Client: My target is a STAS/SEC14 domain-containing protein from Aeromonas: MGLEKAHGEHTASISGQIIESKLIGSFNSEGCSIWVNSVKSLIGGLQGKPFCMLIDTRDYRGGTDDALSIANDFNRWLNHQRLIAKAHVITSQVLHDIAIKRVPQIKHQKARTFRNIEDAMAWLTDQLDLAE

The starting design is an 80-residue minibinder: MTREEAVREIRRIARKPRLSERDLERVLELIYIAYFGPPDNFDISEYVDPGLARDAWVEGDTLYIELPDGTVDALRLAAQ

Computed backbone of the complex, before any changes:
């Protein structure tokens, strides 16, 4: 296995049933796989409970073709989980719309864009409350 | 094409008094390059919706894009 250093950094944490993650820099396949595994581990800890996600992409600077394929496969997997709603925190709607064309599995999600964490969290909290 | 070259080309196109549909497509492609670098192993033009933008212009370090519904998106161009 000729893996090189992972590129792309992330945070991932969970508070209640909302997973919050930030993507930073440019990702290769190794970096994207680490992010995917981090988030899957948090989802596994919910033991089948429904959940929401927040992904802050304001410092995301792209990924290799292989990293984007991994991200799309991850989103395909997400579409079979109890994901209620997903918020993307963005700098530009146009930039977001272009970027997600390479990750088409997102189209099957209840996803919205926001310009700040606070509005995104408020929406996700409402979505969780409505689901119960 | 580098991120800086993409920004320069965006500014050049946006200075035109009228932007063609092809000009707008190019601006959208250049936005991707400016933020994410040139794509590897895929053609960004295949993922740009030509109807996504109605107009574009630059004020200072900000690119403004008018969407078909009349709302205006704003994207900061790199000025470092």
């Amino acid at each position: 296995m000729g893996l090189e250093k992972a590129h792309g950094e992330h945070t991932a944490s969970i508070s209640g049933q909302i997973i919050e993650s930030k993507l930073i820099g440019s990702f290769n396949s190794e970096g994207c796989s680490i992010w995917v595994n981090s988030v899957k581990s948090l989802i596994g800890g919910l033991q089948g409970k429904p959940f929401c996600m927040l992904i802050d992409t304001r410092d995301y600077r792209g990924g290799t073709d292989d990293a984007l394929s991994i991200a799309n496969d991850f989103n395909r997997w997400l579409n079979h989980q109890r994901l209620i709603a997903k918020a993307h925190v963005i700098t530009s709607q146009v930039l977001h719309d272009i970027a997600i064309k390479r990750v088409p599995q997102i189209k099957h999600q209840k996803a919205r864009t926001f310009r700040n964490i606070e509005d995104a969290m408020a929406w996700l909290t409402d979505q969780l409350d409505l689901a119960e | 094409m580098t991120r800086e070259e993409a920004v320069r080309e965006i500014r050049r196109i946006a200075r035109k008094p009228r932007l063609s549909e092809r000009d707008l497509e190019r601006v959208l492609e250049l936005i991707y390059i400016a933020y994410f670098g040139p794509p590897d192993n895929f053609d960004i033009s295949e993922y740009v919706d030509p109807g996504l933008a109605r107009d574009a212009w630059v004020e200072g370090d900000t690119l403004y894009i008018e969407l078909p519904d009349g709302t205006v998106d704003a994207l900061r161009l790199a000025a470092q």

Where does it sit?

Consultant: On a site combining the target's helical stretch from Q93 to R102, the loop from Y60 to T64, helical D65 and L68, and loop residues S92 and R115. The binder meets it with its second helix, the following loop and its third strand. Every structure and effect here is computed, with the interface assessed in a model rather than measured. Each design is compared with the template, the best design so far.

Client: With Y47F+I65V, does the binder hold the target any differently?

Consultant: Yes, it is predicted to hold better. In the binder's loop, F47 rests against the target's K101 and R102 as tyrosine did, so the hydroxyl seems dispensable. On the second strand, the shorter V65 only grazes the target's V94, where isoleucine packed. Neither substitution can take the credit alone, and both enter the template.

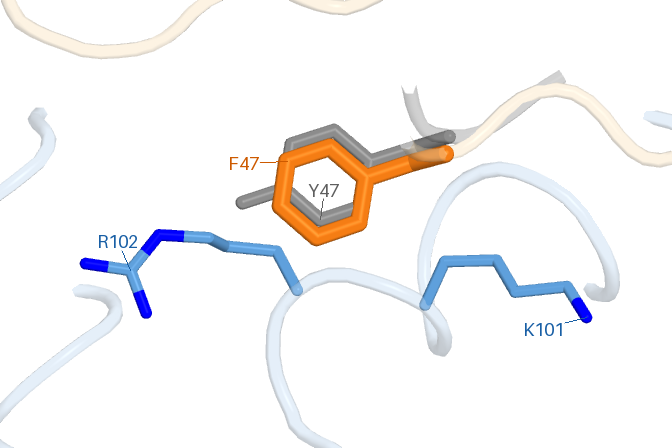
Y47F beside target K101 and R102, with the old side chain gray, the new one orange and target residues blue. These views use one predicted model apiece and draw its polar contacts as dashes; the text goes by what most predictions agree on, which may be fewer bonds.

Client: Does L28Y leave affinity intact?

Consultant: No, predicted affinity drops sharply. L28, on the binder's second helix, packs against the target's I98. With tyrosine there is no reliable pose, so poor accommodation of the larger ring is only a guess.

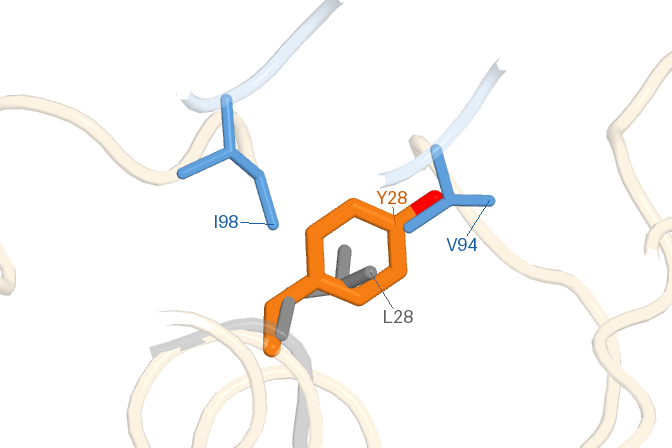
L28Y with target V94 and I98.

Client: How would you characterise A74Y?

Consultant: Neutral: modelled binding is about the same. A74, on the third strand, has no consistent target contact. Tyrosine reaches the target's R115 and hydrogen-bonds to it, but the binder's D40 and F42 lose packing elsewhere, perhaps offsetting that. The template keeps alanine.

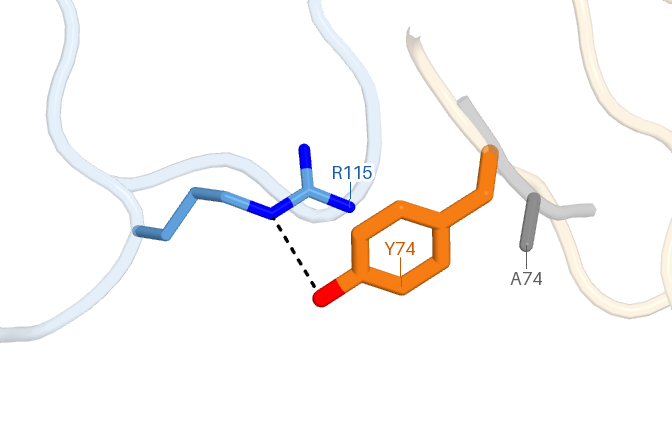
A74Y with target R115.

Client: Is D40Y worse at binding than the template?

Consultant: Yes, far worse in the prediction. The binder's loop residue D40 hydrogen-bonds to the backbone of target D65, despite their like charges. Tyrosine removes that repulsion but loses the bond and hardly reaches D65, suggesting that the bond matters more.

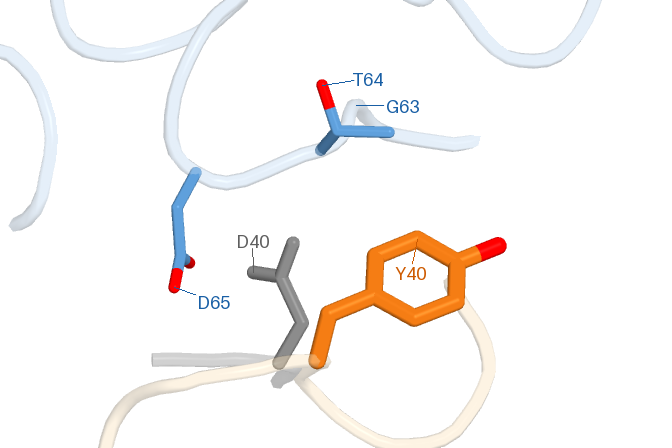
D40Y with target G63, T64 and D65.

Client: Is F47M+A74F predicted to bind more strongly?

Consultant: No, it appears comparable. Methionine keeps the packing on target K101 and R102 and adds I98, while F74 only brushes target T91, S92 and R115. A flexible nonpolar chain may stand in for the ring at 47, though the pairing leaves that uncertain. Neither is kept.

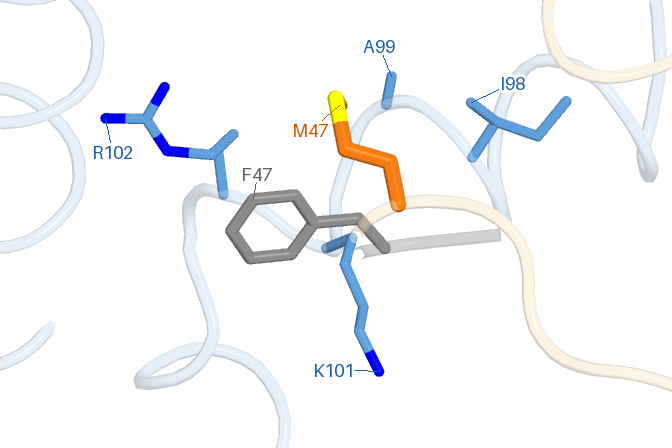
F47M with target I98, A99, K101 and R102.

Client: In short, what is the expected effect of F36Y?

Consultant: It is expected to enhance binding. On the second helix, either ring lies against the target's Y60, R61, G62, L95 and A99. A hydroxyl may suit this partly polar surface, but no new hydrogen bond appears, so the contacts leave the gain unexplained. Y36 joins the template.

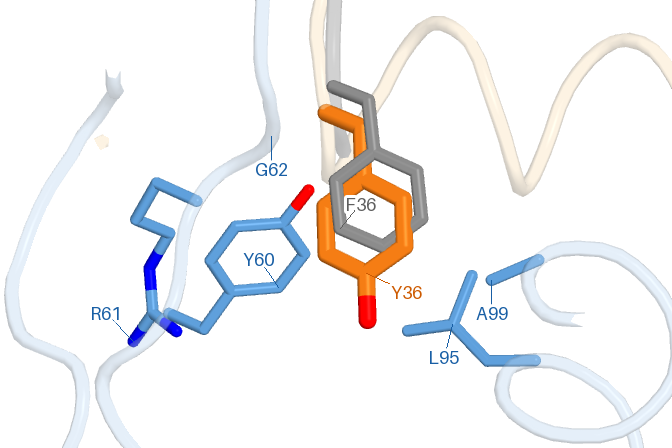
F36Y with target Y60, R61, G62, L95 and A99.

Client: If we swap in F47D+D73H, does the hold change?

Consultant: Yes, the predicted hold is far weaker, and the binder finds no dependable pose. In the template, F47 packs on target K101 and R102. D73, on the third strand, hydrogen-bonds to target S92 and the backbone of Q93 and V94, and forms a salt bridge with R115. The design gives up both a nonpolar ring and that charge, so either could be responsible.

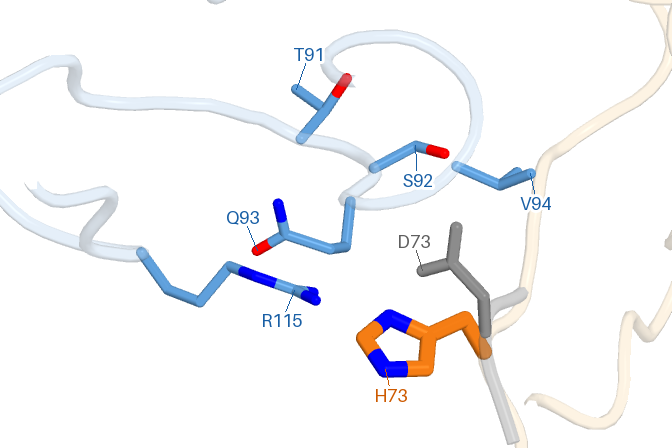
D73H laid onto the template's pose, with target S92, Q93, V94 and R115.

Client: Does affinity survive Y36A+D49T?

Consultant: No, computed affinity falls steeply, and the placement becomes uncertain. Alanine removes the ring that spans target Y60 and L95, while threonine removes the charge behind loop residue D49's salt bridge to target K101. Their shares cannot be separated.

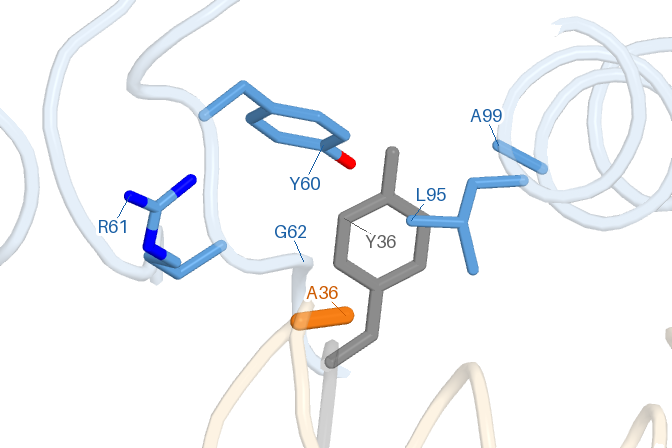
Y36A with target Y60, R61, G62, L95 and A99.

Client: Characterise the effect of R3M.

Consultant: Neutral, with predicted binding essentially unaltered. R3, on the first helix, only skims the target's S26 and R61, and methionine makes no lasting contact. The position seems peripheral, and arginine stays.

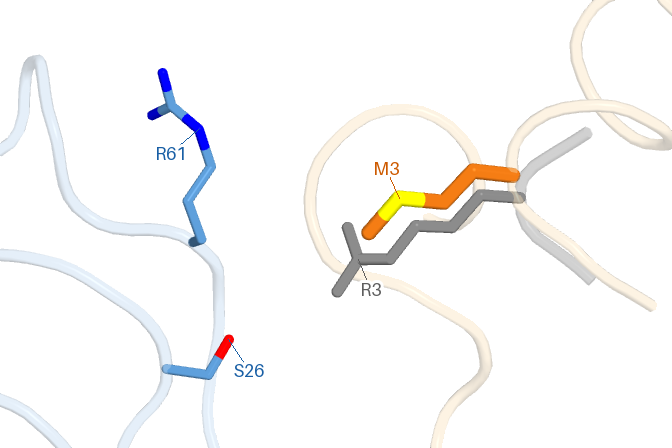
R3M with target S26 and R61.

Client: Does D73Q bind worse than the template?

Consultant: Yes, it is predicted to be much worse. Glutamine still hydrogen-bonds to target R115 and the Q93 backbone, but loses the salt bridge and the bonds to S92 and the V94 backbone. A neutral amide is apparently a poor replacement for a carboxylate, whose two oxygens both accept hydrogen bonds.

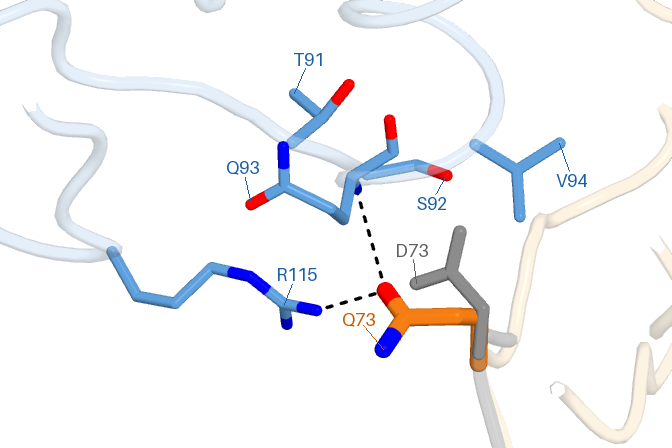
D73Q with target S92, Q93, V94 and R115.

Client: Is Y36V predicted to bind more strongly?

Consultant: No, it appears to bind far more weakly. Of tyrosine's partners, valine retains only target R61, and the binder's D40 also loses its backbone bond to D65. Valine is probably too short to bridge the target's loop and helix.

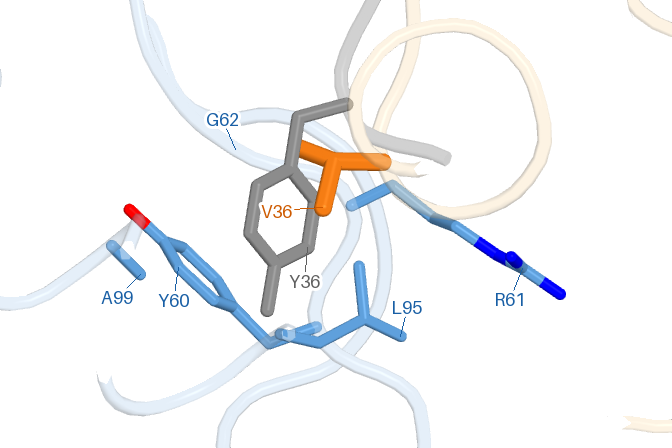
Y36V with target Y60, R61, G62, L95 and A99.

Client: What should I expect from D40H?

Consultant: It is expected to diminish binding. Aspartate packs on target T64 and bonds to the D65 backbone, whereas histidine just grazes D65, and the neighbouring binder residue N41 loses contact too. As with tyrosine, a ring seems unable to reproduce the small carboxylate's fit.

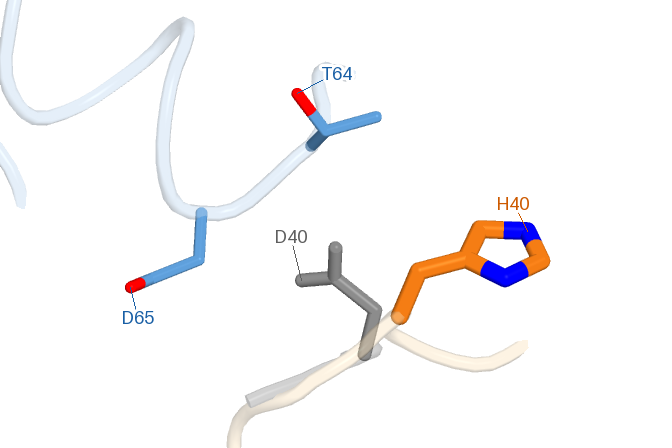
D40H with target T64 and D65.

Client: Does Y32F+Y36M hold on any differently?

Consultant: Yes, it loses much of its modelled hold. On the second helix, F32 keeps target I98 but loses A99. M36 keeps Y60, R61 and L95 but loses G62 and A99. Thinner coverage of this surface is a plausible cause, though I cannot assign it to one substitution.

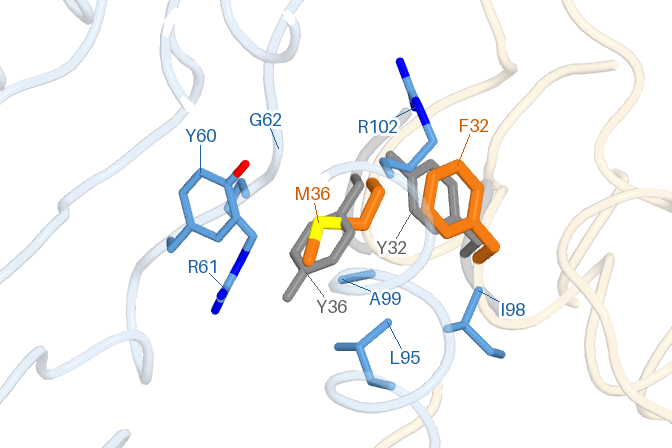
Y32F+Y36M with target Y60, R61, G62, L95, I98 and A99.

Client: Does V48F preserve affinity?

Consultant: No, predicted affinity drops a long way. Loop residue V48 touches target I98 only lightly. Phenylalanine packs against it, but the binder's F42 loses target L68, and D40 sits near the like charge of D65. The added bulk may displace the loop.

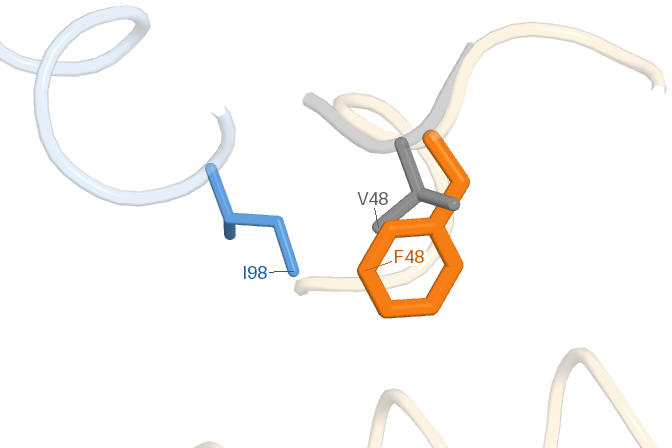
V48F with target I98.

Client: How would you describe L28Y on the current template?

Consultant: Strongly unfavourable in the prediction, as before. This time there is a pose: tyrosine keeps leucine's contact with target I98 and adds V94, while the binder's L67 loses V94. That hardly explains so large a loss, though crowding would fit both results.

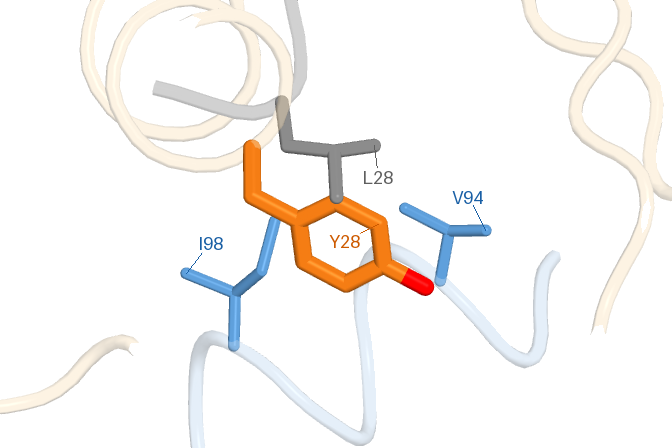
L28Y on the current template, with target V94 and I98.

Client: Is D73E worse at binding than the template?

Consultant: No, it is predicted to be far better. Glutamate preserves the salt bridge to target R115 and the bonds to S92 and the Q93 and V94 backbone, and adds packing on Q93. The binder's L75 shifts from V94 to L95. The extra methylene probably lets the carboxylate settle more comfortably. Glutamine has similar reach and fared badly, so charge seems essential too. E73 enters the template.

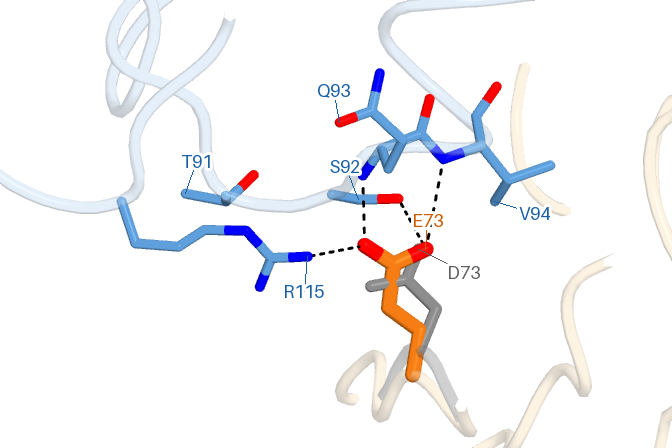
D73E with target S92, Q93, V94 and R115.

Client: Is F42L predicted to bind more strongly?

Consultant: No, it looks comparable. Loop residue F42 packs on target D65 and L68, and leucine keeps only D65. The binder's Y32 and P39 gain contacts with target R102, which may compensate. Phenylalanine stays.

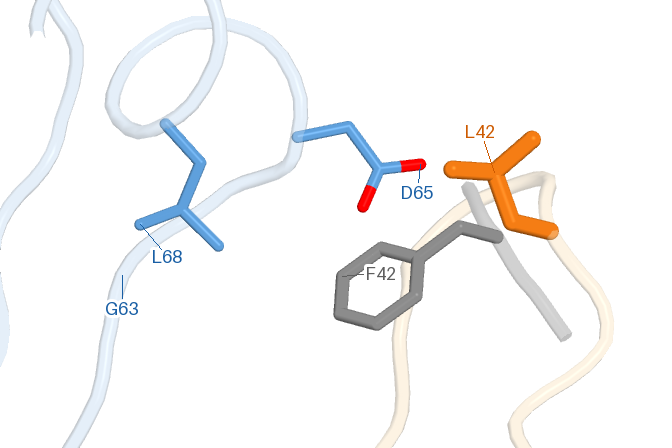
F42L with target G63, D65 and L68.

Client: Briefly, what is the expected effect of F47N?

Consultant: It is expected to diminish binding greatly. Asparagine still touches target K101 and R102, but further back along the binder's loop, D40, N41 and F42 lose packing on T64, D65 and L68 respectively. I infer that 47 needs a sizeable hydrophobic surface against the carbon stems of those basic residues, which may also steady the loop.

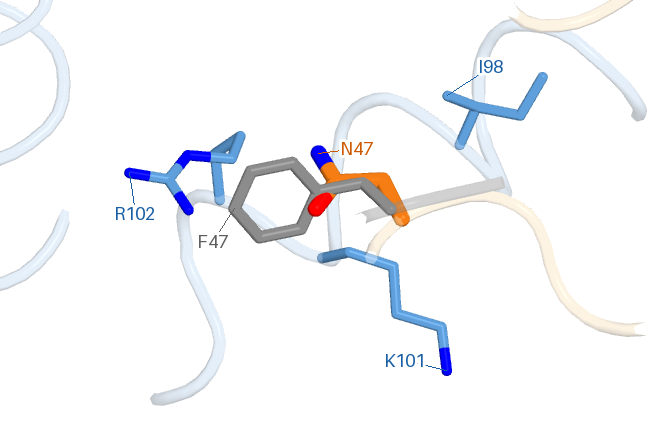
F47N with target I98, K101 and R102.

Client: Which design is best overall?

Consultant: The one carrying F36Y+Y47F+I65V+D73E, predicted to bind far better than the start, with a confidently modelled interface: MTREEAVREIRRIARKPRLSERDLERVLELIYIAYYGPPDNFDISEFVDPGLARDAWVEGDTLYVELPDGTVEALRLAAQ

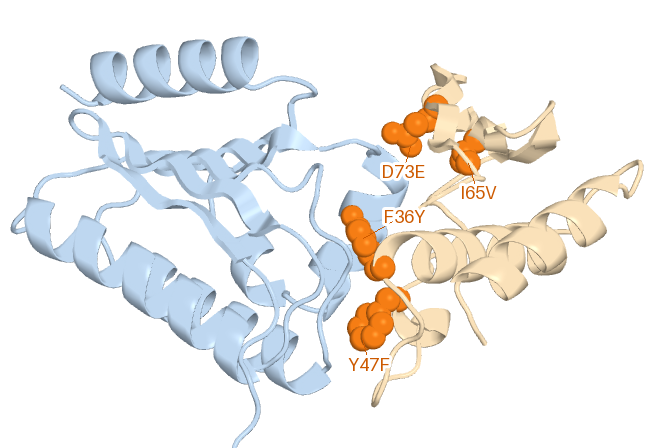
The final complex, with the target pale blue, the binder pale orange and side chains that differ from the start as orange spheres.

Client: What does this target want from a binder?

Consultant: The predictions favour a carboxylate at binder position 73, preferably glutamate, to engage the target's S92, R115 and the backbone of Q93 and V94. They favour an aromatic ring at 36, with tyrosine the best tried, across target Y60, R61, G62 and L95. Position 47 suits phenylalanine, or possibly methionine, against K101 and R102, and 40 suits aspartate at the D65 backbone.

Around the target's hydrophobic V94 and I98, they favour keeping the binder's L28 and V48. Y32 and D49 also make contacts worth retaining, though neither was changed alone. Positions 3, 42 and 74 tolerate the changes tried, without benefit.

The predictions argue against rings at 28, 40 and 48, small side chains at 36, a short polar one at 47, and losing the charge at 73. Extra contact alone is a poor guide, since larger residues at 28, 48 and 74 touch more of the target without improving predicted binding.